# Substitutions in an antibody against an actinomycete carrier domain-containing protein

The surface that this antibody Fv covers on its target, a carrier domain-containing protein from Actinomycetes, is made of helices and adjoining loops. It is largely acidic, with hydrophobic side chains and an occasional arginine among the carboxylates.

Target sequence: MTTSASRTLTDTDFAALLHGVGLDRRRGPESWSTTFADLDLDSLARVELASRIKGRLGVEVEDRVTADSTPAEVLDLVNDLAGARAGLA

Starting design: VH: QVQLVQSGAEVKKPGASVKVSCKGSGYTFTDYIYHWVRQAPGQRLEWIGEILPEVLSIKYNQKFKGRVTLTVDISASTAYMELSSLRSEDTAVYYCARRDVRKGLRLDIWGQGTLVTVSS VL: DVVMTQSPLSLPVTPGEPASISCRSSQSVVTSYGVTYFNWYLQKPGQSPQLLIYGASKRASGVPDRFSGSGSGTDFTLKISRVEAEDVGVYYCMQRFQYPITFGQGTKVEIK

Structure prediction before any mutation:
Amino acid sequence: MTTSASRTLTDTDFAALLHGVGLDRRRGPESWSTTFADLDLDSLARVELASRIKGRLGVEVEDRVTADSTPAEVLDLVNDLAGARAGLA
Amino acid sequence: QVQLVQSGAEVKKPGASVKVSCKGSGYTFTDYIYHWVRQAPGQRLEWIGEILPEVLSIKYNQKFKGRVTLTVDISASTAYMELSSLRSEDTAVYYCARRDVRKGLRLDIWGQGTLVTVSS
Amino acid sequence: DVVMTQSPLSLPVTPGEPASISCRSSQSVVTSYGVTYFNWYLQKPGQSPQLLIYGASKRASGVPDRFSGSGSGTDFTLKISRVEAEDVGVYYCMQRFQYPITFGQGTKVEIK
Repeated sequence: MTTSASRTLTDTDFAALLHGVGLDRRRGPESWSTTFADLDLDSLARVELASRIKGRLGVEVEDRVTADSTPAEVLDLVNDLAGARAGLA
Repeated sequence: QVQLVQSGAEVKKPGASVKVSCKGSGYTFTDYIYHWVRQAPGQRLEWIGEILPEVLSIKYNQKFKGRVTLTVDISASTAYMELSSLRSEDTAVYYCARRDVRKGLRLDIWGQGTLVTVSS
Repeated sequence: DVVMTQSPLSLPVTPGEPASISCRSSQSVVTSYGVTYFNWYLQKPGQSPQLLIYGASKRASGVPDRFSGSGSGTDFTLKISRVEAEDVGVYYCMQRFQYPITFGQGTKVEIK
């Protein structure tokens, strides 16, 4: 019923994705301004995050996410790209 | 050297259209979203819209709905803004600015501005 | 639309003295995860706007440390600890929390 319409990634969905790739369960949205490096999310975690985003939203972000990126920046990027994908579909 | 260079000043009559160009150099053009902002004499800055070249994501200020068209030419590293059905209140300096898609808080580089004058 | 209201609109200053500019947004421009979609820009005479402060408090590259930003939610302040002649121009606040992107009216800073 709801699977095809989500063209932006909600805060709740994004929190689940971050925990799913290894963000400490004790860290909530307040940590999303901290870099992946400082959150101890290494290149494998970042690749897995990008893979799950691609599977869910059909957008490619892997080449734009680095150790110096923050979760908040990734969310903003995803929502920019997902909106464009929705407009084209 | 990173820069945005805009086309020159334009004088137009009411009812005409204007197309302003914004050429980016010194960086990867498709890594940025291009914003258009205008400033009428004595008025605040007014956002017109934005375009992301890679996936052609376009957003417009509803105030300009139906009169503005944003486009890009990636091979020329150039963004364009076309405003139609010009009126005297469209007289303004038109700016382009870029925002890094990866660092979404910053419109960090602005073009020099293009004066568009609409008069009979 | 989010309305951005600056005060004062005109600010004559003496070189070497501090200056303070306020901006209030008609609604919060902070996300649930604490990111503030609020920037300060300076438009020097005859020039295009230049980014000074992003995220309410972070200085853009090349901006002197005499510029500082603070605030949260709806109330924001730009401070210049010691005004220099090159600081004259019109200062604008801006939000990108919600479309359309909106700017304040501007604060004209000039040497008296």

Numbering is sequential along each chain. Binder residues carry the prefix VH or VL, and unprefixed residues belong to the target. Each mutant is built from and compared with the reference, the best design so far. All structures and binding outcomes come from computation rather than measurement.

## VH I33N, VH R99Y and VL R96L

In the starting design, VH I33 rests against target D80, VH R99 forms salt bridges with D76 and D80, and VL R96 pairs with D76. The mutant is predicted to bind far worse and has no reliable pose. Removing positive charge opposite these aspartates is a likely cause, although no substitution is tested alone.

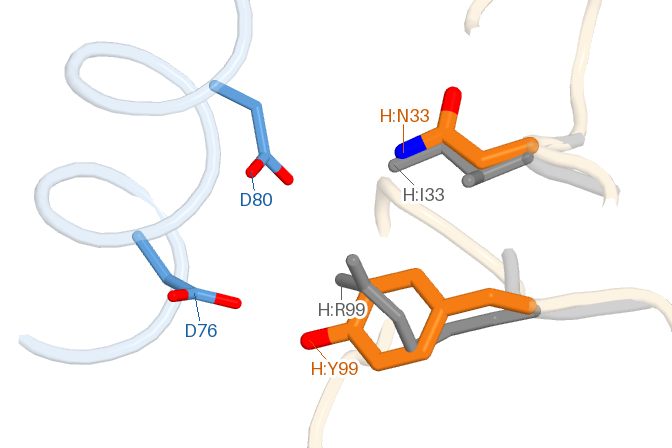
VH R99Y and VH I33N are overlaid on the reference pose near D76 and D80, with old side chains gray, new ones orange and target residues blue. Here and below, any dashes link polar atoms that lie close in one sampled model; a bond that most other predictions lack is treated as absent in the text.

## VH S57H and VL S32Y

VH S57 lies against A84, while VL S32 hydrogen-bonds to D11. With rings replacing both serines, the Fv is predicted to bind far worse. It cannot be placed confidently, so crowding or a lost hydrogen bond is only a conjecture.

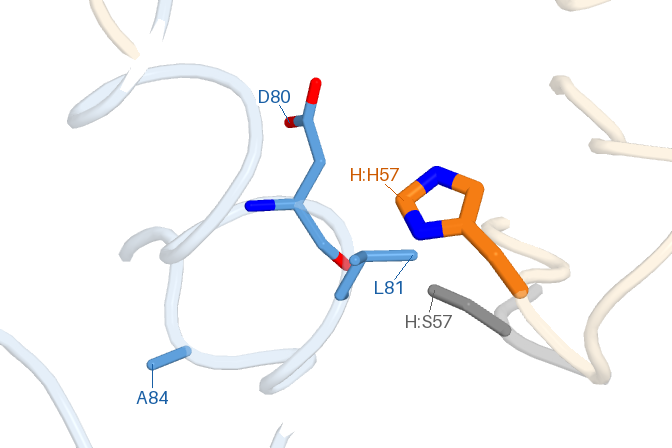
VH S57H is shown with target D80, L81 and A84.

## VH S57L, VH R99N and VL Y33R

VH S57 touches A84, VH R99 bridges D76 and D80, and VL Y33 nestles among D11, P29, W32, A72 and L75. This combination is predicted to bind much worse, with no dependable pose. Asparagine cannot form salt bridges, and arginine probably suits the tyrosine's mostly hydrophobic surroundings poorly.

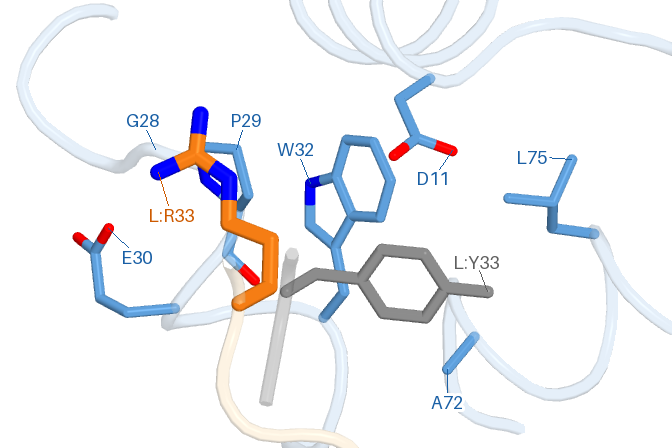
VL Y33R is overlaid on the reference pose among target D11, P29, W32, A72 and L75.

## VH S57Y, VH G104H and VL Y33R

VH G104 only grazes D76. Replacing it along with VH S57, beside A84, and VL Y33, in the patch around W32, gives a mutant predicted to bind far worse. No credible pose emerges even with VH R99 retained, which may reflect the loss of VL Y33 or the added bulk.

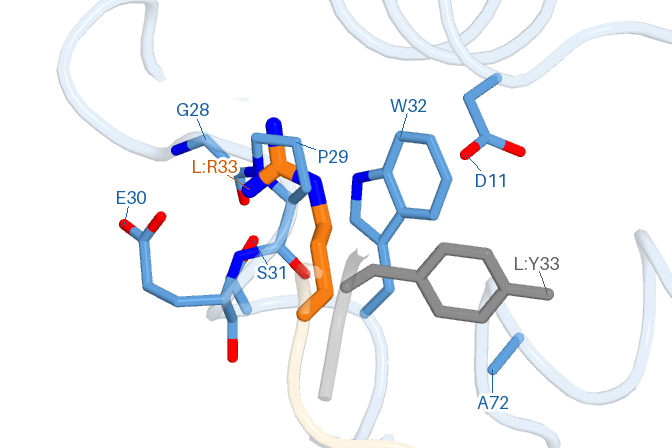
VL Y33R is superimposed on the reference pose near target D11, P29, W32 and A72.

## VH L52V and VH G104D

VH L52 and VH G104 make marginal contact with L81 and D76, respectively. The mutant is predicted to bind far worse, and its placement is uncertain. Aspartate could be repelled by D76, or the glycine position may accept side chains poorly in general.

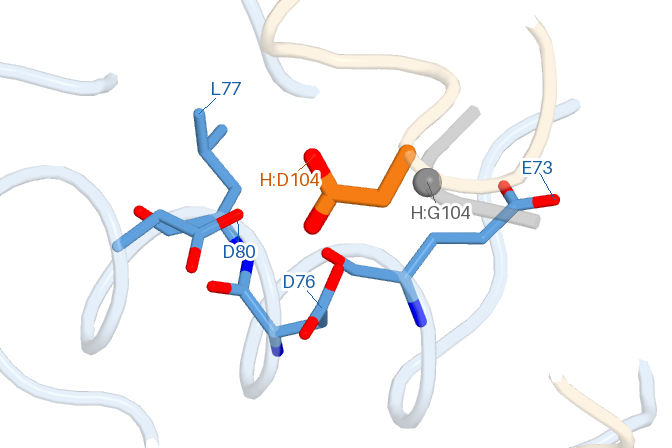
VH G104D appears beside target E73, D76, L77 and D80.

## VH V101L and VL Y99D

VH V101 sits against R64 and L77, whereas VL Y99 has no persistent target contact. This mutant is predicted to bind better and replaces the starting design as the reference.

VH L101 keeps the valine's contacts and also reaches D80, while VL D99 forms a salt bridge with R85. The longer aliphatic chain, the new charge pair or both apparently outweigh the loss of the bridge from VH R99 to D76.

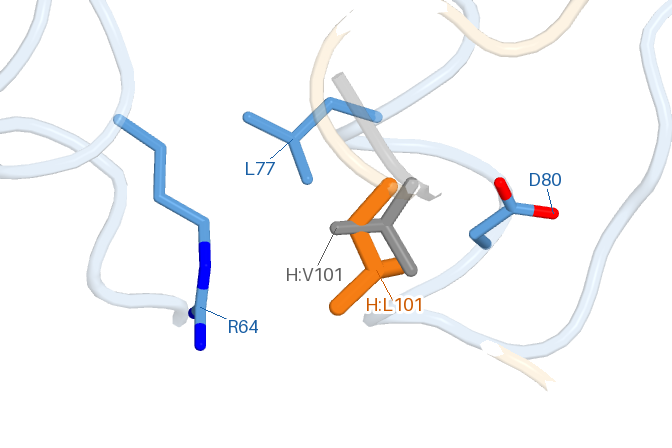
VH V101L is shown with target R64, L77 and D80.

## VL F38L and VL K58N

Neither VL F38 nor VL K58 touches the target consistently. Predicted binding is essentially unchanged, and the reference stays. The new residues also lack steady contacts, which probably explains the indifference.

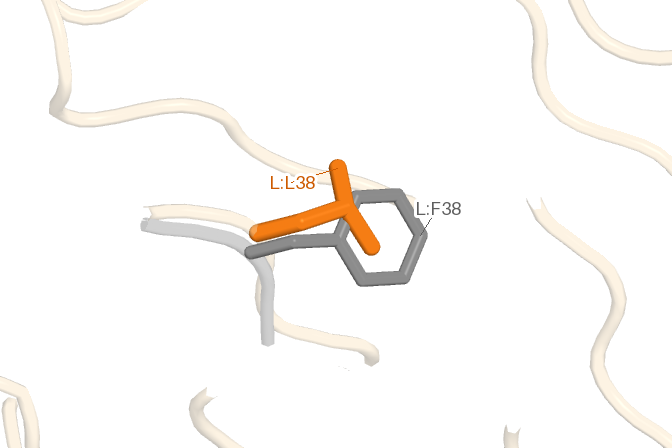
VL F38L is shown with no target residue near enough to draw.

## VH S57I and VH R106K

VH S57 now brushes D80 and G83, and VH R106 has no stable contact. Carrying both substitutions, the Fv is predicted to bind better and becomes the reference.

VH I57 only skims D80, L81 and G83, and VH K106 finds no steady partner. Elsewhere, VH R99 regains its bridge to D76 and VL Q98 meets G87. The benefit may therefore be indirect, since the substituted residues' own contacts do not explain it.

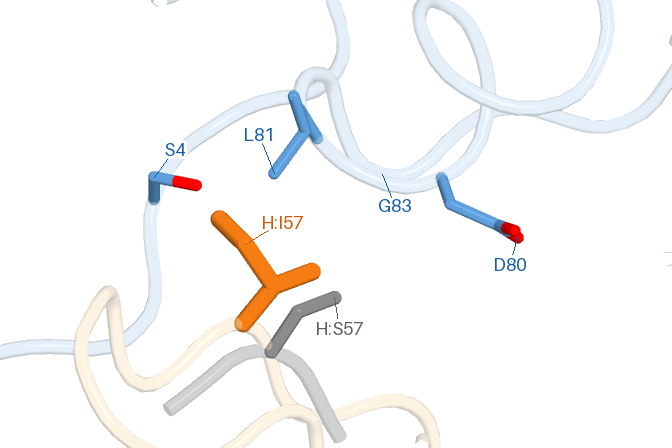
VH S57I appears near target D80, L81 and G83.

## VH D31T, VH L101W and VH G104Y

VH D31 forms a salt bridge with R64, VH L101 contacts R64, L77 and D80, and VH G104 grazes D76. The mutant is predicted to bind much worse.

VH T31 loses R64, VH W101 no longer reaches D80, and VH Y104 presses on E73 and D76. The pose shifts, gaining contacts at A84 and a bridge from VH K59 to D80, but separating VH T30 from R64, VH E50 from R85 and VH L52 from L81. The large rings plausibly displace the Fv, compounding the lost charge pair.

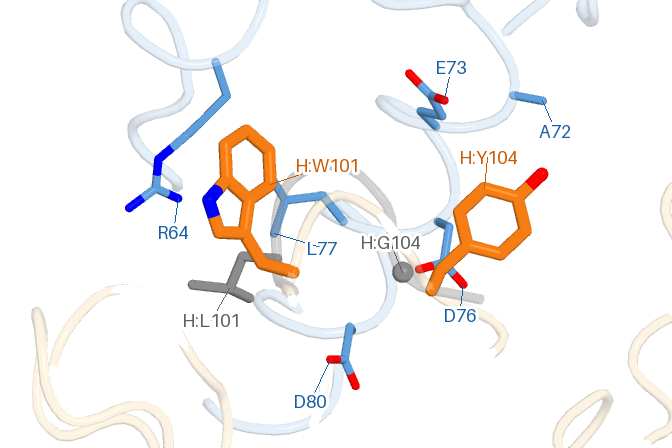
VH L101W and VH G104Y are drawn with target R64, E73, D76, L77 and D80.

## VH K103Q and VL Y33I

VH K103 pairs with E73 and hydrogen-bonds to the backbone of D68, while VL Y33 covers the W32 patch. With both replaced, the design is predicted to bind far worse and lacks a trustworthy pose. Glutamine offers E73 no countercharge, and isoleucine, although hydrophobic, may not reproduce a ring's broad contact.

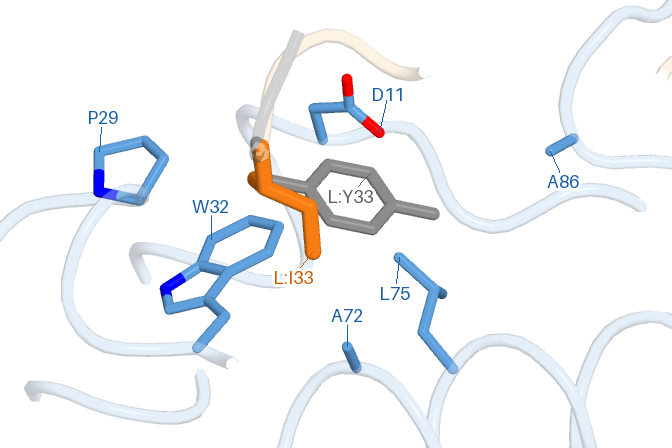
VL Y33I is overlaid on the reference pose beside target D11, P29, W32, A72 and L75.

## VH R102A, VL V30T and VL T36S

VH R102 lies against R64, another positive residue, while VL V30 and VL T36 make no lasting contact. The mutant is predicted to bind better, and all three substitutions enter the reference.

VH A102 scarcely reaches R64 and E73. VH I33 gains contact with D80 and VL R96 with R85, although VH R99 again loses its bridge to D76. Relief of repulsion from R64 is a reasonable inference, but the VL substitutions may contribute.

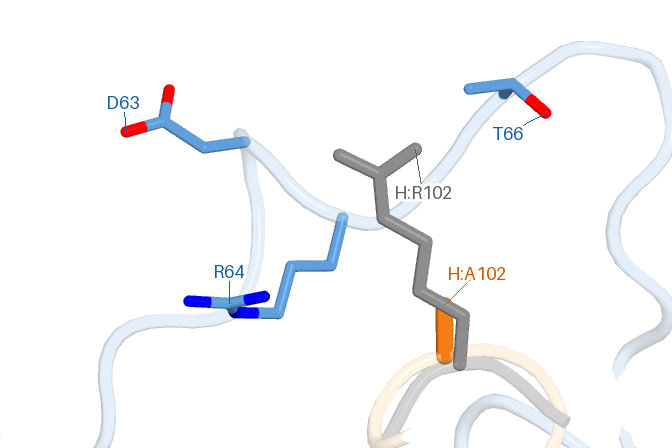
VH R102A is shown with target D63, R64 and T66.

## VH D31L, VH R99S and VL Y33F

VH D31 pairs with R64, VH R99 pairs with D80 near the like-charged R85, and VL Y33 occupies the W32 patch. This mutant is predicted to bind far worse, with no convincing pose. Because phenylalanine keeps the ring, the missing charges seem the likelier cause, though the hydroxyl could also matter.

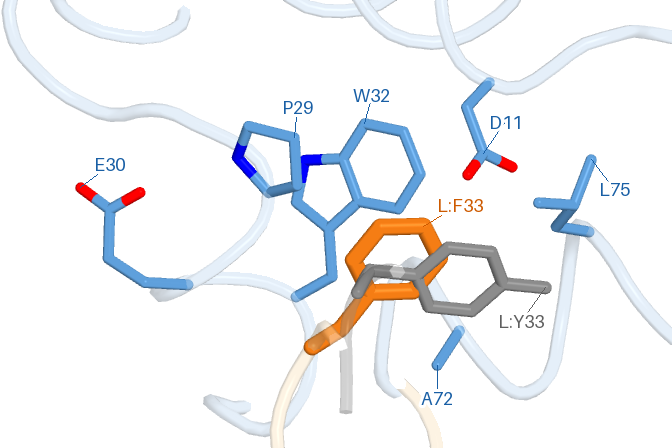
VL Y33F appears among target D11, P29, W32, A72 and L75.

## VH I57S and VH A102L

VH I57 lightly touches D80, L81 and G83, as VH A102 does R64 and E73. Restoring the serine and introducing leucine yields a design predicted to bind far worse.

VH S57 and VH V55 now meet A84, and VH L102 meets E73. However, VH E50 loses its bridge to R85, and VH K59 its hydrogen bond to the G83 backbone. The new packing probably compensates poorly for these polar links to the target loop.

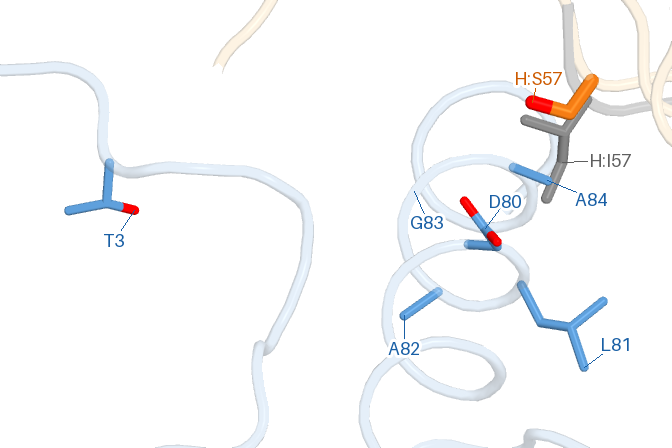
VH I57S is drawn beside target D80, L81, G83 and A84.

## VH I33T, VH L101V and VH K106P

VH I33 contacts D80, VH L101 spans R64, L77 and D80, and VH K106 has no steady partner. The mutant is predicted to bind much worse and cannot be positioned reliably. Smaller side chains may loosen packing around D80, and proline may distort CDR-H3. Valine alone is an unlikely explanation, since the starting design accommodates it.

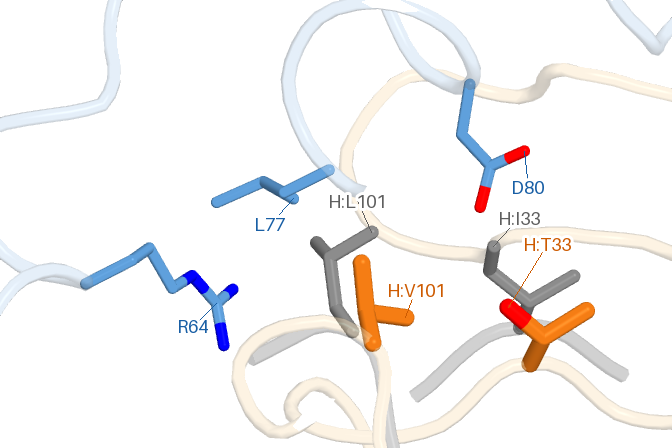
VH L101V and VH I33T are shown with target R64, L77 and D80.

## VL S32Q and VL R96D

VL S32 hydrogen-bonds to D11, and VL R96 bridges D76 and D80 while lying against R85. Once these are substituted, the Fv is predicted to bind far worse.

It adopts a different pose, in which VL Q32 has no stable contact and VL D96 pairs with R25 and R26. Charge reversal opposite the aspartates probably disfavors the original site.

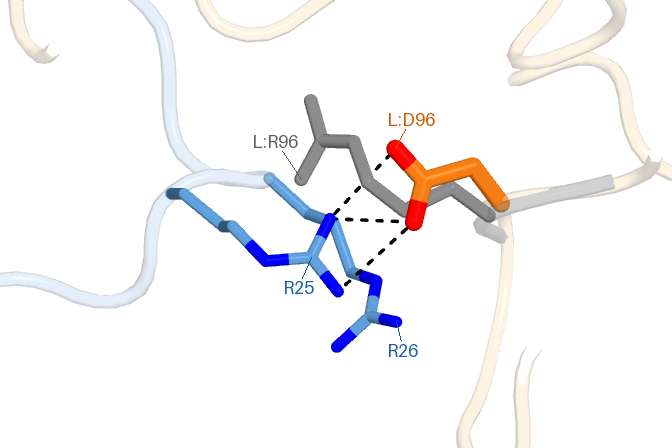
VL R96D is shown near target R25 and R26, with the reference binder overlaid on the mutant's pose.

## The resulting design and what the target favors

The best design carries VH S57I, VH V101L, VH R102A, VH R106K, VL V30T, VL T36S and VL Y99D. It is predicted to bind far better than the start, with a confidently modelled interface.

Final design: VH: QVQLVQSGAEVKKPGASVKVSCKGSGYTFTDYIYHWVRQAPGQRLEWIGEILPEVLIIKYNQKFKGRVTLTVDISASTAYMELSSLRSEDTAVYYCARRDLAKGLKLDIWGQGTLVTVSS VL: DVVMTQSPLSLPVTPGEPASISCRSSQSVTTSYGVSYFNWYLQKPGQSPQLLIYGASKRASGVPDRFSGSGSGTDFTLKISRVEAEDVGVYYCMQRFQDPITFGQGTKVEIK

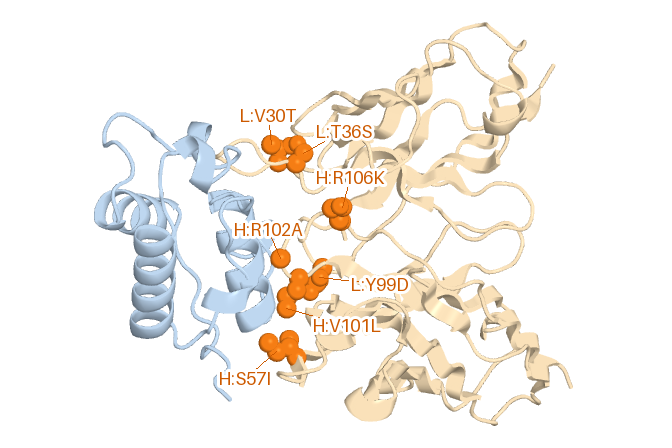
The whole complex is shown with the target pale blue, the binder pale orange and side chains that differ from the start as orange spheres.

The predictions favor matching charge locally. Positive side chains at VH R99, VH K103 and VL R96 together meet D68, E73, D76 and D80, while acidic ones pair VH D31 with R64, and VH E50 and VL D99 with R85. They also favor tyrosine at VL 33 over the W32 patch, medium aliphatic residues at VH 33, VH 57 and VH 101, and small residues at VH 102 and VH 104. Hydrogen bonds from VL S32 to D11, VL Y37 to D76, VH K59 to G83 and VL F97 to G87 add to the modelled interface.

They disfavor removing or reversing the paired charges, placing arginine beside R64, and adding bulky rings to CDR-H3. Because every mutant combines substitutions, these preferences are firmer as a pattern than at any single position.